The target was a DUF4359 domain-containing protein from Cyanophyceae, and the sequence used may represent just one domain of it: MKRLRRWGYPSVVKPQVVKAWGLSAMLGLSGAIALAGIISTPQAAQAYIERVTLFLSRGPEEDYETFLRRAEAITRAAVQRSFDTDLLMTEVIVVVVGENQGLSIPIMEVQVTRNEWRERPDPQYWARYYESAPRLLSF

The starting binder was a nanobody: QVQLVESGGGLVQPGGSLRLSCAASRSISSFLMMGWYRQAPGKERESVASHILDDHTSYADSVKGRFTISRDNAKNTVYLQMNSLKPEDTAVYYCTTLSSGRSTPSWGQGTQVTVSS

A model of the two together, with the target as the first chain:
Amino acid sequence: MKRLRRWGYPSVVKPQVVKAWGLSAMLGLSGAIALAGIISTPQAAQAYIERVTLFLSRGPEEDYETFLRRAEAITRAAVQRSFDTDLLMTEVIVVVVGENQGLSIPIMEVQVTRNEWRERPDPQYWARYYESAPRLLSF
Amino acid sequence: QVQLVESGGGLVQPGGSLRLSCAASRSISSFLMMGWYRQAPGKERESVASHILDDHTSYADSVKGRFTISRDNAKNTVYLQMNSLKPEDTAVYYCTTLSSGRSTPSWGQGTQVTVSS
Repeated sequence: MKRLRRWGYPSVVKPQVVKAWGLSAMLGLSGAIALAGIISTPQAAQAYIERVTLFLSRGPEEDYETFLRRAEAITRAAVQRSFDTDLLMTEVIVVVVGENQGLSIPIMEVQVTRNEWRERPDPQYWARYYESAPRLLSF
Repeated sequence: QVQLVESGGGLVQPGGSLRLSCAASRSISSFLMMGWYRQAPGKERESVASHILDDHTSYADSVKGRFTISRDNAKNTVYLQMNSLKPEDTAVYYCTTLSSGRSTPSWGQGTQVTVSS
């Protein structure tokens, strides 16, 4: 099982279950302490968070409002796919990066839990829009 | 709000190199984007380079192949390596960041780059 990649996002994620693979954890054959070492510790509940980055190029002469509606549409699809594909996923973060004339700038972000999305599957309601994006992308 | 401090500007001859640094007051691993913009006298501020997430970079056409953006998460610093500098690169260079959960970018105060004989 692969480790989830660490992203440069603010962490709203509880410590990931680090499924230590291929490390010194494979060296634990010293069984003499196993009986004495069973100490029950509370395990923090694990949040399974998927981070999705989508890239969207400006169409010919497309205005920013139309561009943003397209971003919302692909975000809706991505959130729904993430929750439908993996029943253990509790939260999805989608960032849409707009592209125009070789420049790339984030334009919106949606961060939702499964319960929030079930109650309101509407990217416009959950989205945070980056106000400077149209200027920075030269729209 | 994060504080950004640019450094590394100065006077350089055409064909020379400079490396700009942008130190952030908190971990840059939480940033969606860190970028460099510049403003020359009498011109509007323009994008130079951006670093999005861990591994996506983009460049203005006028600097492709000459400039390289990079980041060092351990030092909370973003760099702009500027090679083959031209007089047209003369400008104040600004560092900017966009953090997840914020709607507006943060800006540094800028550092002057002057390319002249």

The site spanned strand residues of the target, including F55, V95, V97, L103 to P106 and E109, a loop from R128 to E131, and the helical residues S132 and L136. Numbering is sequential along each chain and follows no antibody scheme. All structures and outcomes described here were predicted by computation, and none was measured in the laboratory.

The first round combined D55G/T104K. In CDR2, D55 had no stable contact, while T104 in CDR3 grazed the target's E131. The pair outperformed the starting design in silico and became the parent for subsequent mutations. K104 packed against E131, possibly helped by their opposite charges. The pose also shifted, so that binder S47 hydrogen-bonded to the backbone of target L136 and binder S58 met target L103. Neither mutation could be credited alone.

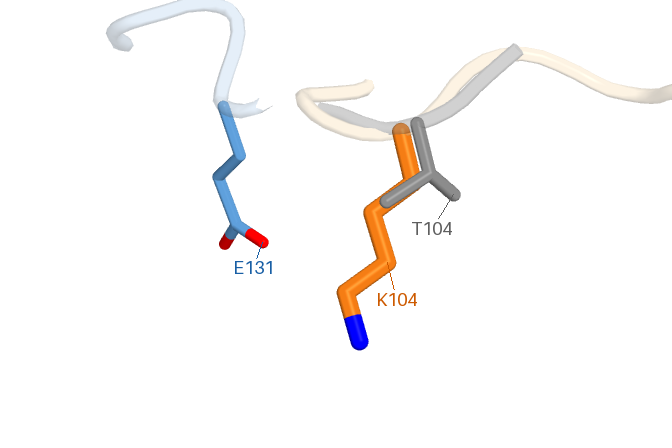
T104K beside target E131, with the old side chain gray, the new one orange and target residues blue. Only one of the repeated predictions is pictured each time, with dashes for its possible hydrogen bonds; the text goes by what most predictions agree on, which may be fewer bonds.

L98K replaced a CDR3 leucine that lay against the target's P106 and Y130. It was predicted to be strongly deleterious, and no reliable binding geometry emerged. Burying a charge against these two rings was probably too costly.

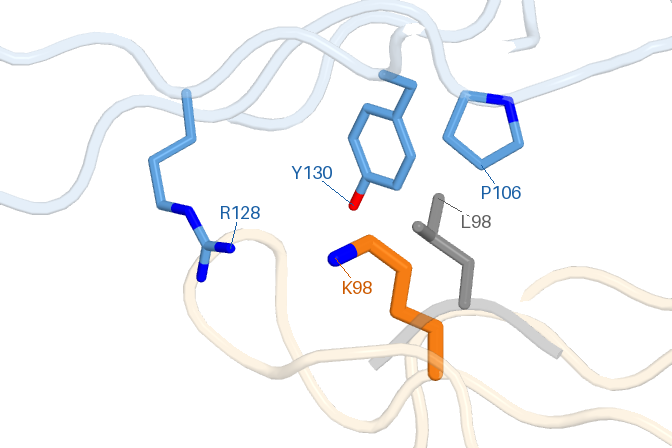
L98K with target P106, R128 and Y130.

G101M added a side chain where CDR3 only brushed the target's E109 and R128. The predicted effect was neutral, and the parent was kept. In a shifted pose, methionine contacted target E109 and R128 to Y130 and formed a backbone hydrogen bond with E131. However, binder M33 and L98 both lost target P106, and L98 also lost Y130, suggesting that gains and losses cancelled.

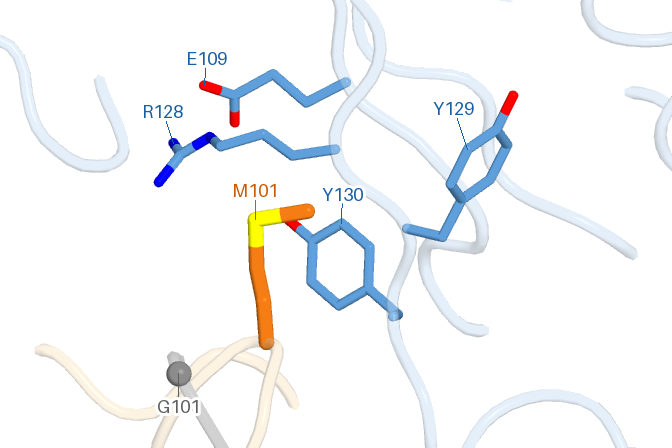
G101M near target E109 and R128 to Y130, with the old binder laid onto the new pose.

In CDR1, L32W enlarged a residue that touched the target's V95 and Y130. The variant underperformed badly in silico and could not be placed with confidence. The indole may have been too large for a space that accommodated leucine.

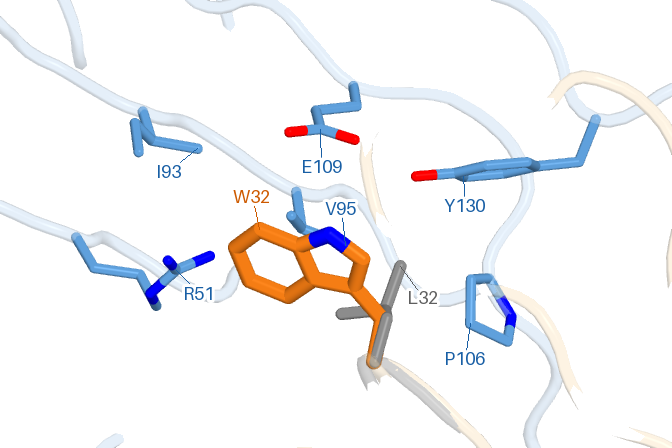
L32W overlaid on the parent's pose, near target V95, P106 and Y130.

S103Y altered a CDR3 serine that packed against the target's E131 and shared a backbone hydrogen bond with it. The mutation was predicted to be deleterious, leaving the pose uncertain. Tyrosine has the same backbone groups, but its ring may have hindered their close approach.

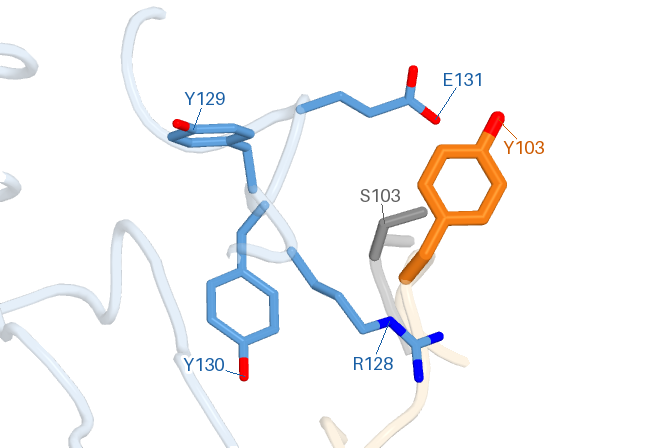
S103Y beside the target loop from R128 to E131.

The next round paired S58H/K104H. Binder S58 contacted target L103 and S104 and hydrogen-bonded to the latter's backbone, while binder K104 lay against target E131. This pair greatly underperformed the parent in silico, with no dependable model of the complex. Disruption at either site could have been responsible.

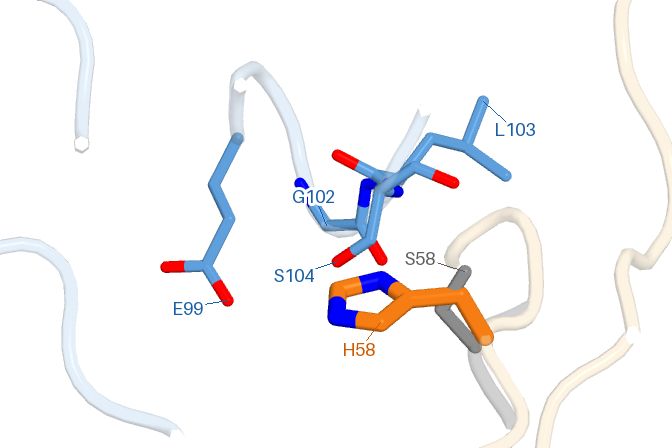
S58H overlaid on the parent's pose, near target E99 and G102 to S104.

H56M exchanged a CDR2 histidine that rested on the target's F55 and hydrogen-bonded to its S104. The variant underperformed in silico, and its contacts could not be assigned. Methionine could offer nonpolar packing but probably could not replace the ring's hydrogen bond.

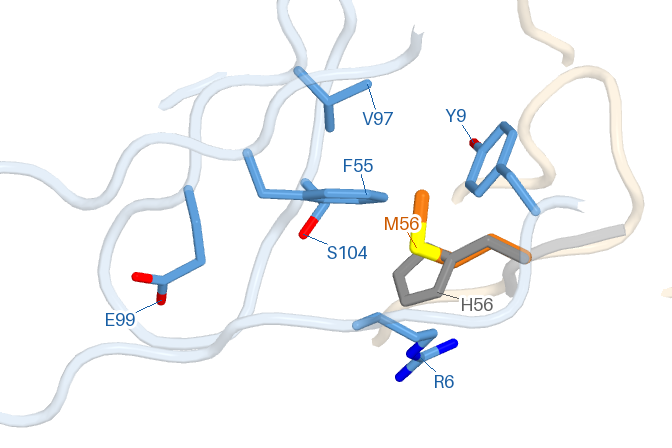
H56M with target F55, V97 and S104.

S50L/Y59F changed two CDR2 residues: S50 hydrogen-bonded to the backbone of target S104, and Y59 lightly touched target G102 and L103. The combination was predicted to be highly deleterious and gave no trustworthy pose. Loss of the serine hydroxyl was a plausible cause, although neither mutation was examined alone.

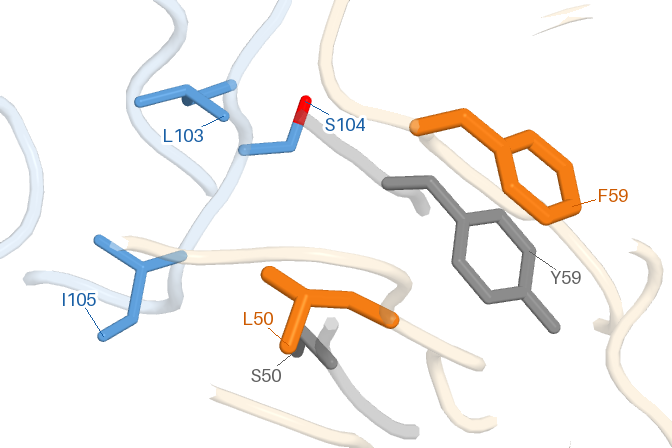
S50L/Y59F beside target L103, S104 and I105.

S100Y replaced a CDR3 serine that hydrogen-bonded to the target's E109. It was predicted to be beneficial and was carried forward. Tyrosine packed against both E109 and V95 of the target, so its broad ring apparently more than repaid the lost hydrogen bond.

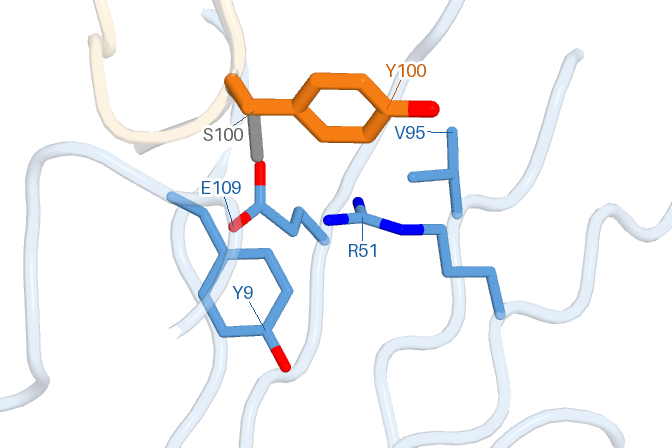
S100Y with target R51, V95 and E109.

In I52E/P105N, the CDR2 isoleucine had touched the target's V97 and S104, whereas the CDR3 proline had no persistent partner in this parent. The variant underperformed by a wide margin in silico, and its placement was unresolved. A carboxylate beside valine was likely unfavorable, though the proline replacement may have contributed.

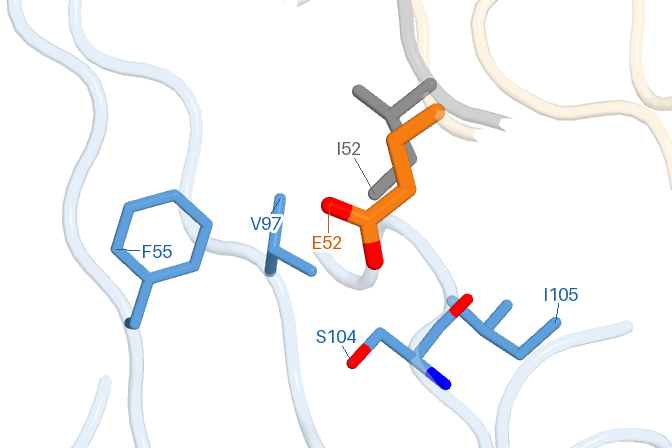
I52E with target F55, V97, S104 and I105.

S58H/S103M changed two binder serines that hydrogen-bonded to the target backbone, at S104 and E131 respectively. A strongly deleterious effect was predicted, without a convincing pose. Larger side chains may have crowded either close contact.

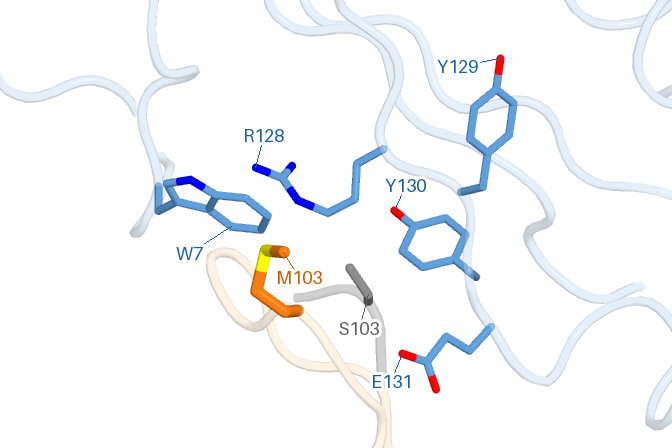
S103M overlaid on the parent's pose, beside target R128 to E131.

S58R/S103G revisited those serines, lengthening the one beside target L103 and S104 and removing the side chain beside target E131. This pair also underperformed severely in silico and yielded no reliable contacts. Arginine might have crowded the strand, or glycine might have loosened CDR3.

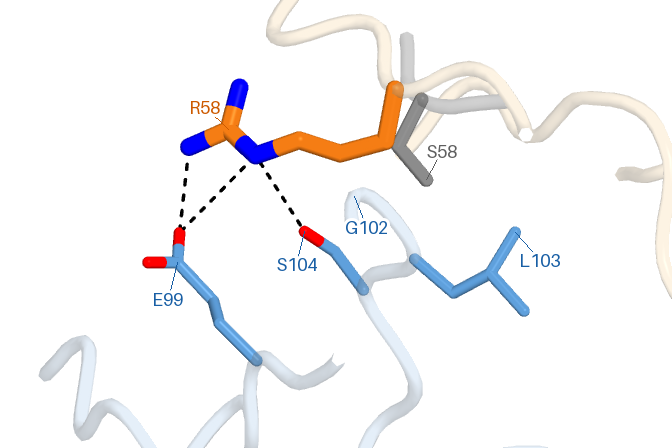
S58R with target E99 and G102 to S104.

I52Q placed an uncharged amide where binder isoleucine met the target's V97 and S104. It was predicted to be highly deleterious, and the complex was poorly defined. With no second mutation or added charge involved, the result suggested a need for isoleucine's nonpolar character or branched shape.

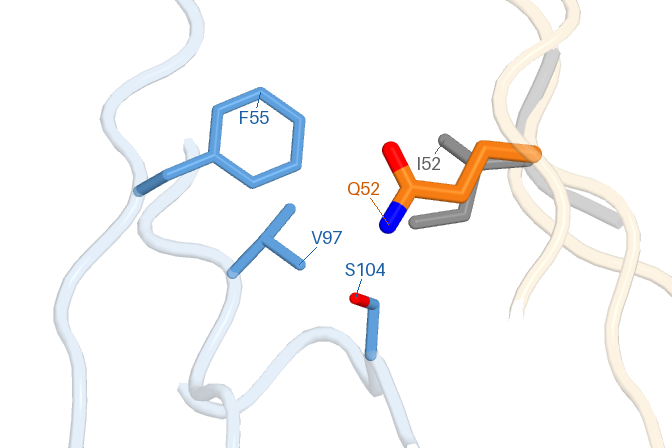
I52Q overlaid on the parent's pose, near target F55, V97 and S104.

S58T/Y100Q added a methyl group to the serine beside target L103 and S104 and removed the ring lying on target V95 and E109. In silico, the variant underperformed heavily and lacked a credible pose. Lost aromatic packing or crowding by threonine could each have accounted for this.

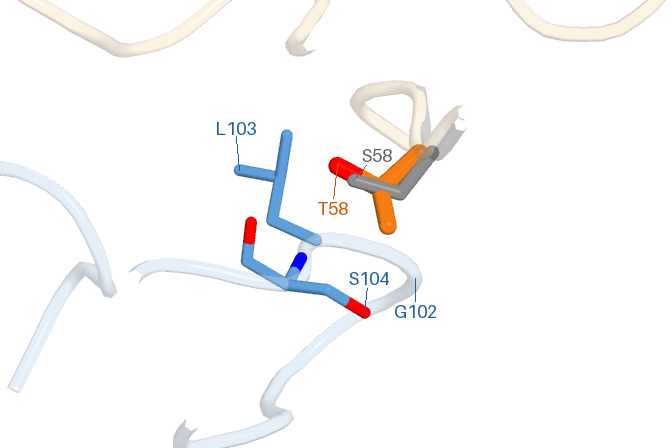
S58T overlaid on the parent's pose, beside target G102, L103 and S104.

P105G replaced the CDR3 proline that lacked a steady target contact. The variant outperformed the parent in silico and took its place. Glycine itself only grazed target Y130, but binder M33 gained contacts with target I105 and Y130, and binder L53 with target T53, while binder L32 lost Y130. A more flexible backbone may have let the surrounding interface settle.

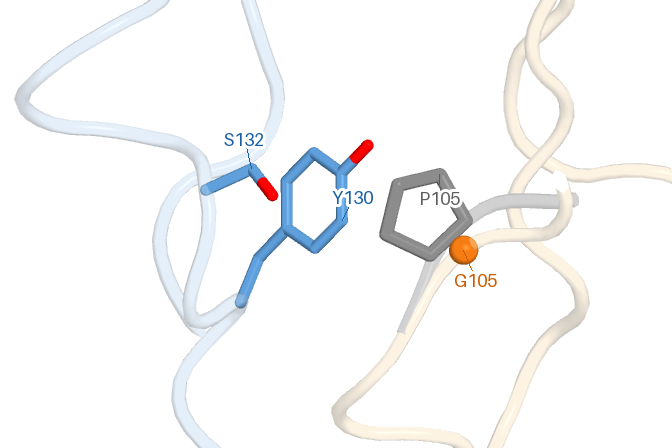
P105G near target Y130 and S132.

T57I changed a CDR2 residue with no lasting target contact. It was predicted to be neutral and was not retained. Isoleucine likewise found no partner, which probably explained the tolerance, although binder I52 and L53 lost their contacts with target P106 and T53, respectively.

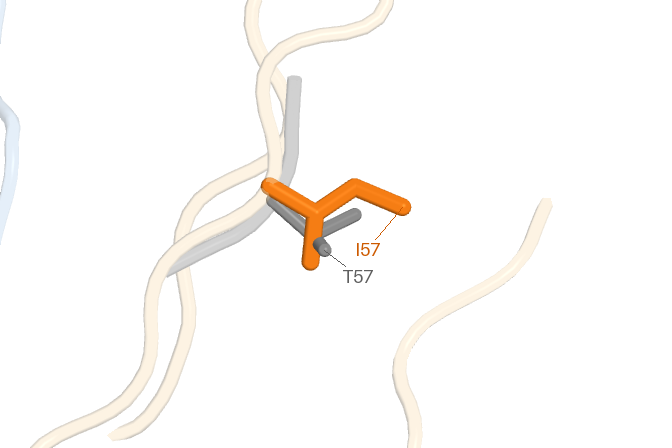
T57I, with no target residue close enough to be drawn.

M34T/L53Q combined a mutation at CDR1 M34, which made no stable contact, with one at CDR2 L53, which touched the target's T53. The pair was predicted to be beneficial and became the parent. Neither new residue engaged the target steadily, and binder Y37 lost its contact with target L136, so the contacts did not explain the gain.

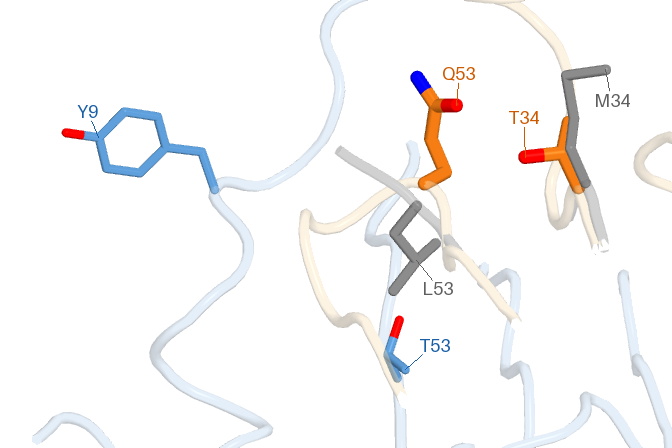
M34T/L53Q with target Y9 and T53.

I52M/G105I altered the isoleucine that now rested on the target's P106 and the glycine that skimmed its Y130. The variant greatly underperformed in silico, with no well-defined pose. Methionine may have fitted less well than a branched residue, or the new isoleucine may have restricted CDR3.

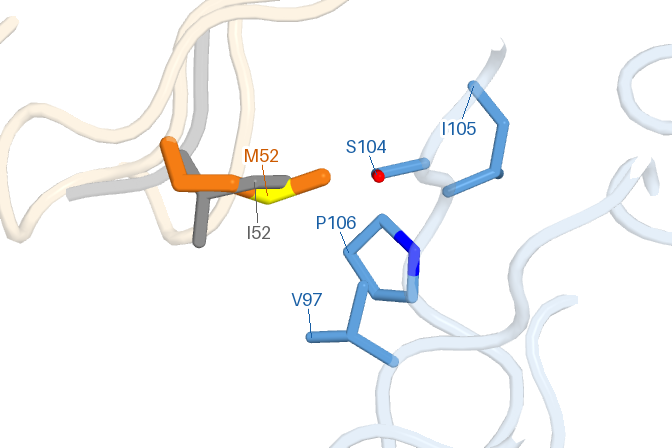
I52M overlaid on the parent's pose, near target V97 and S104 to P106.

The best design carried M34T/L53Q/D55G/S100Y/T104K/P105G. It far outperformed the starting nanobody in silico, and its interface was modelled with confidence. Its sequence was: QVQLVESGGGLVQPGGSLRLSCAASRSISSFLMTGWYRQAPGKERESVASHIQDGHTSYADSVKGRFTISRDNAKNTVYLQMNSLKPEDTAVYYCTTLSYGRSKGSWGQGTQVTVSS

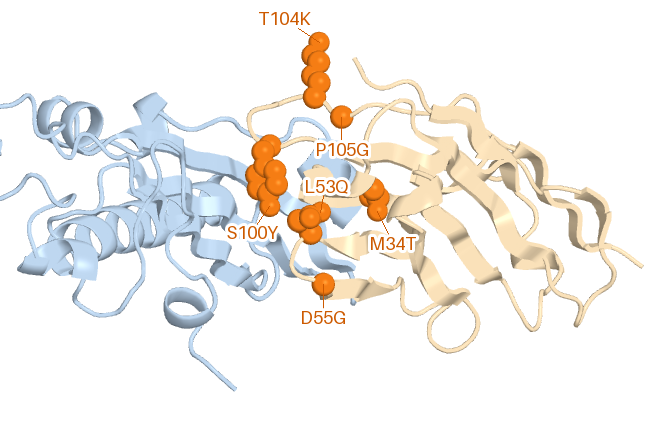
The final complex, with the target pale blue, the binder pale orange and side chains that differ from the start as orange spheres.

Overall, the predictions favored a binder that covered the target's V95, P106 and Y130 with nonpolar side chains, supplied by L32, M33, I52 and L98, and added an aromatic Y100 against target V95 and E109. Polar residues flanked this patch: binder S50, H56 and S58 hydrogen-bonded to target S104, while binder G101 and S103 hydrogen-bonded to the loop from R128 to E131. Glycine was favored at binder position 105, and binder K104 suited target E131, although its benefit was never isolated.

The mutations to avoid, by these predictions, were those that put charge or polarity at binder positions 52 and 98, put large rings at 32 and 103, or traded the hydrogen-bonding histidine at 56 for methionine. Small serines also appeared safest at 50 and 58, though that evidence came only from paired mutations.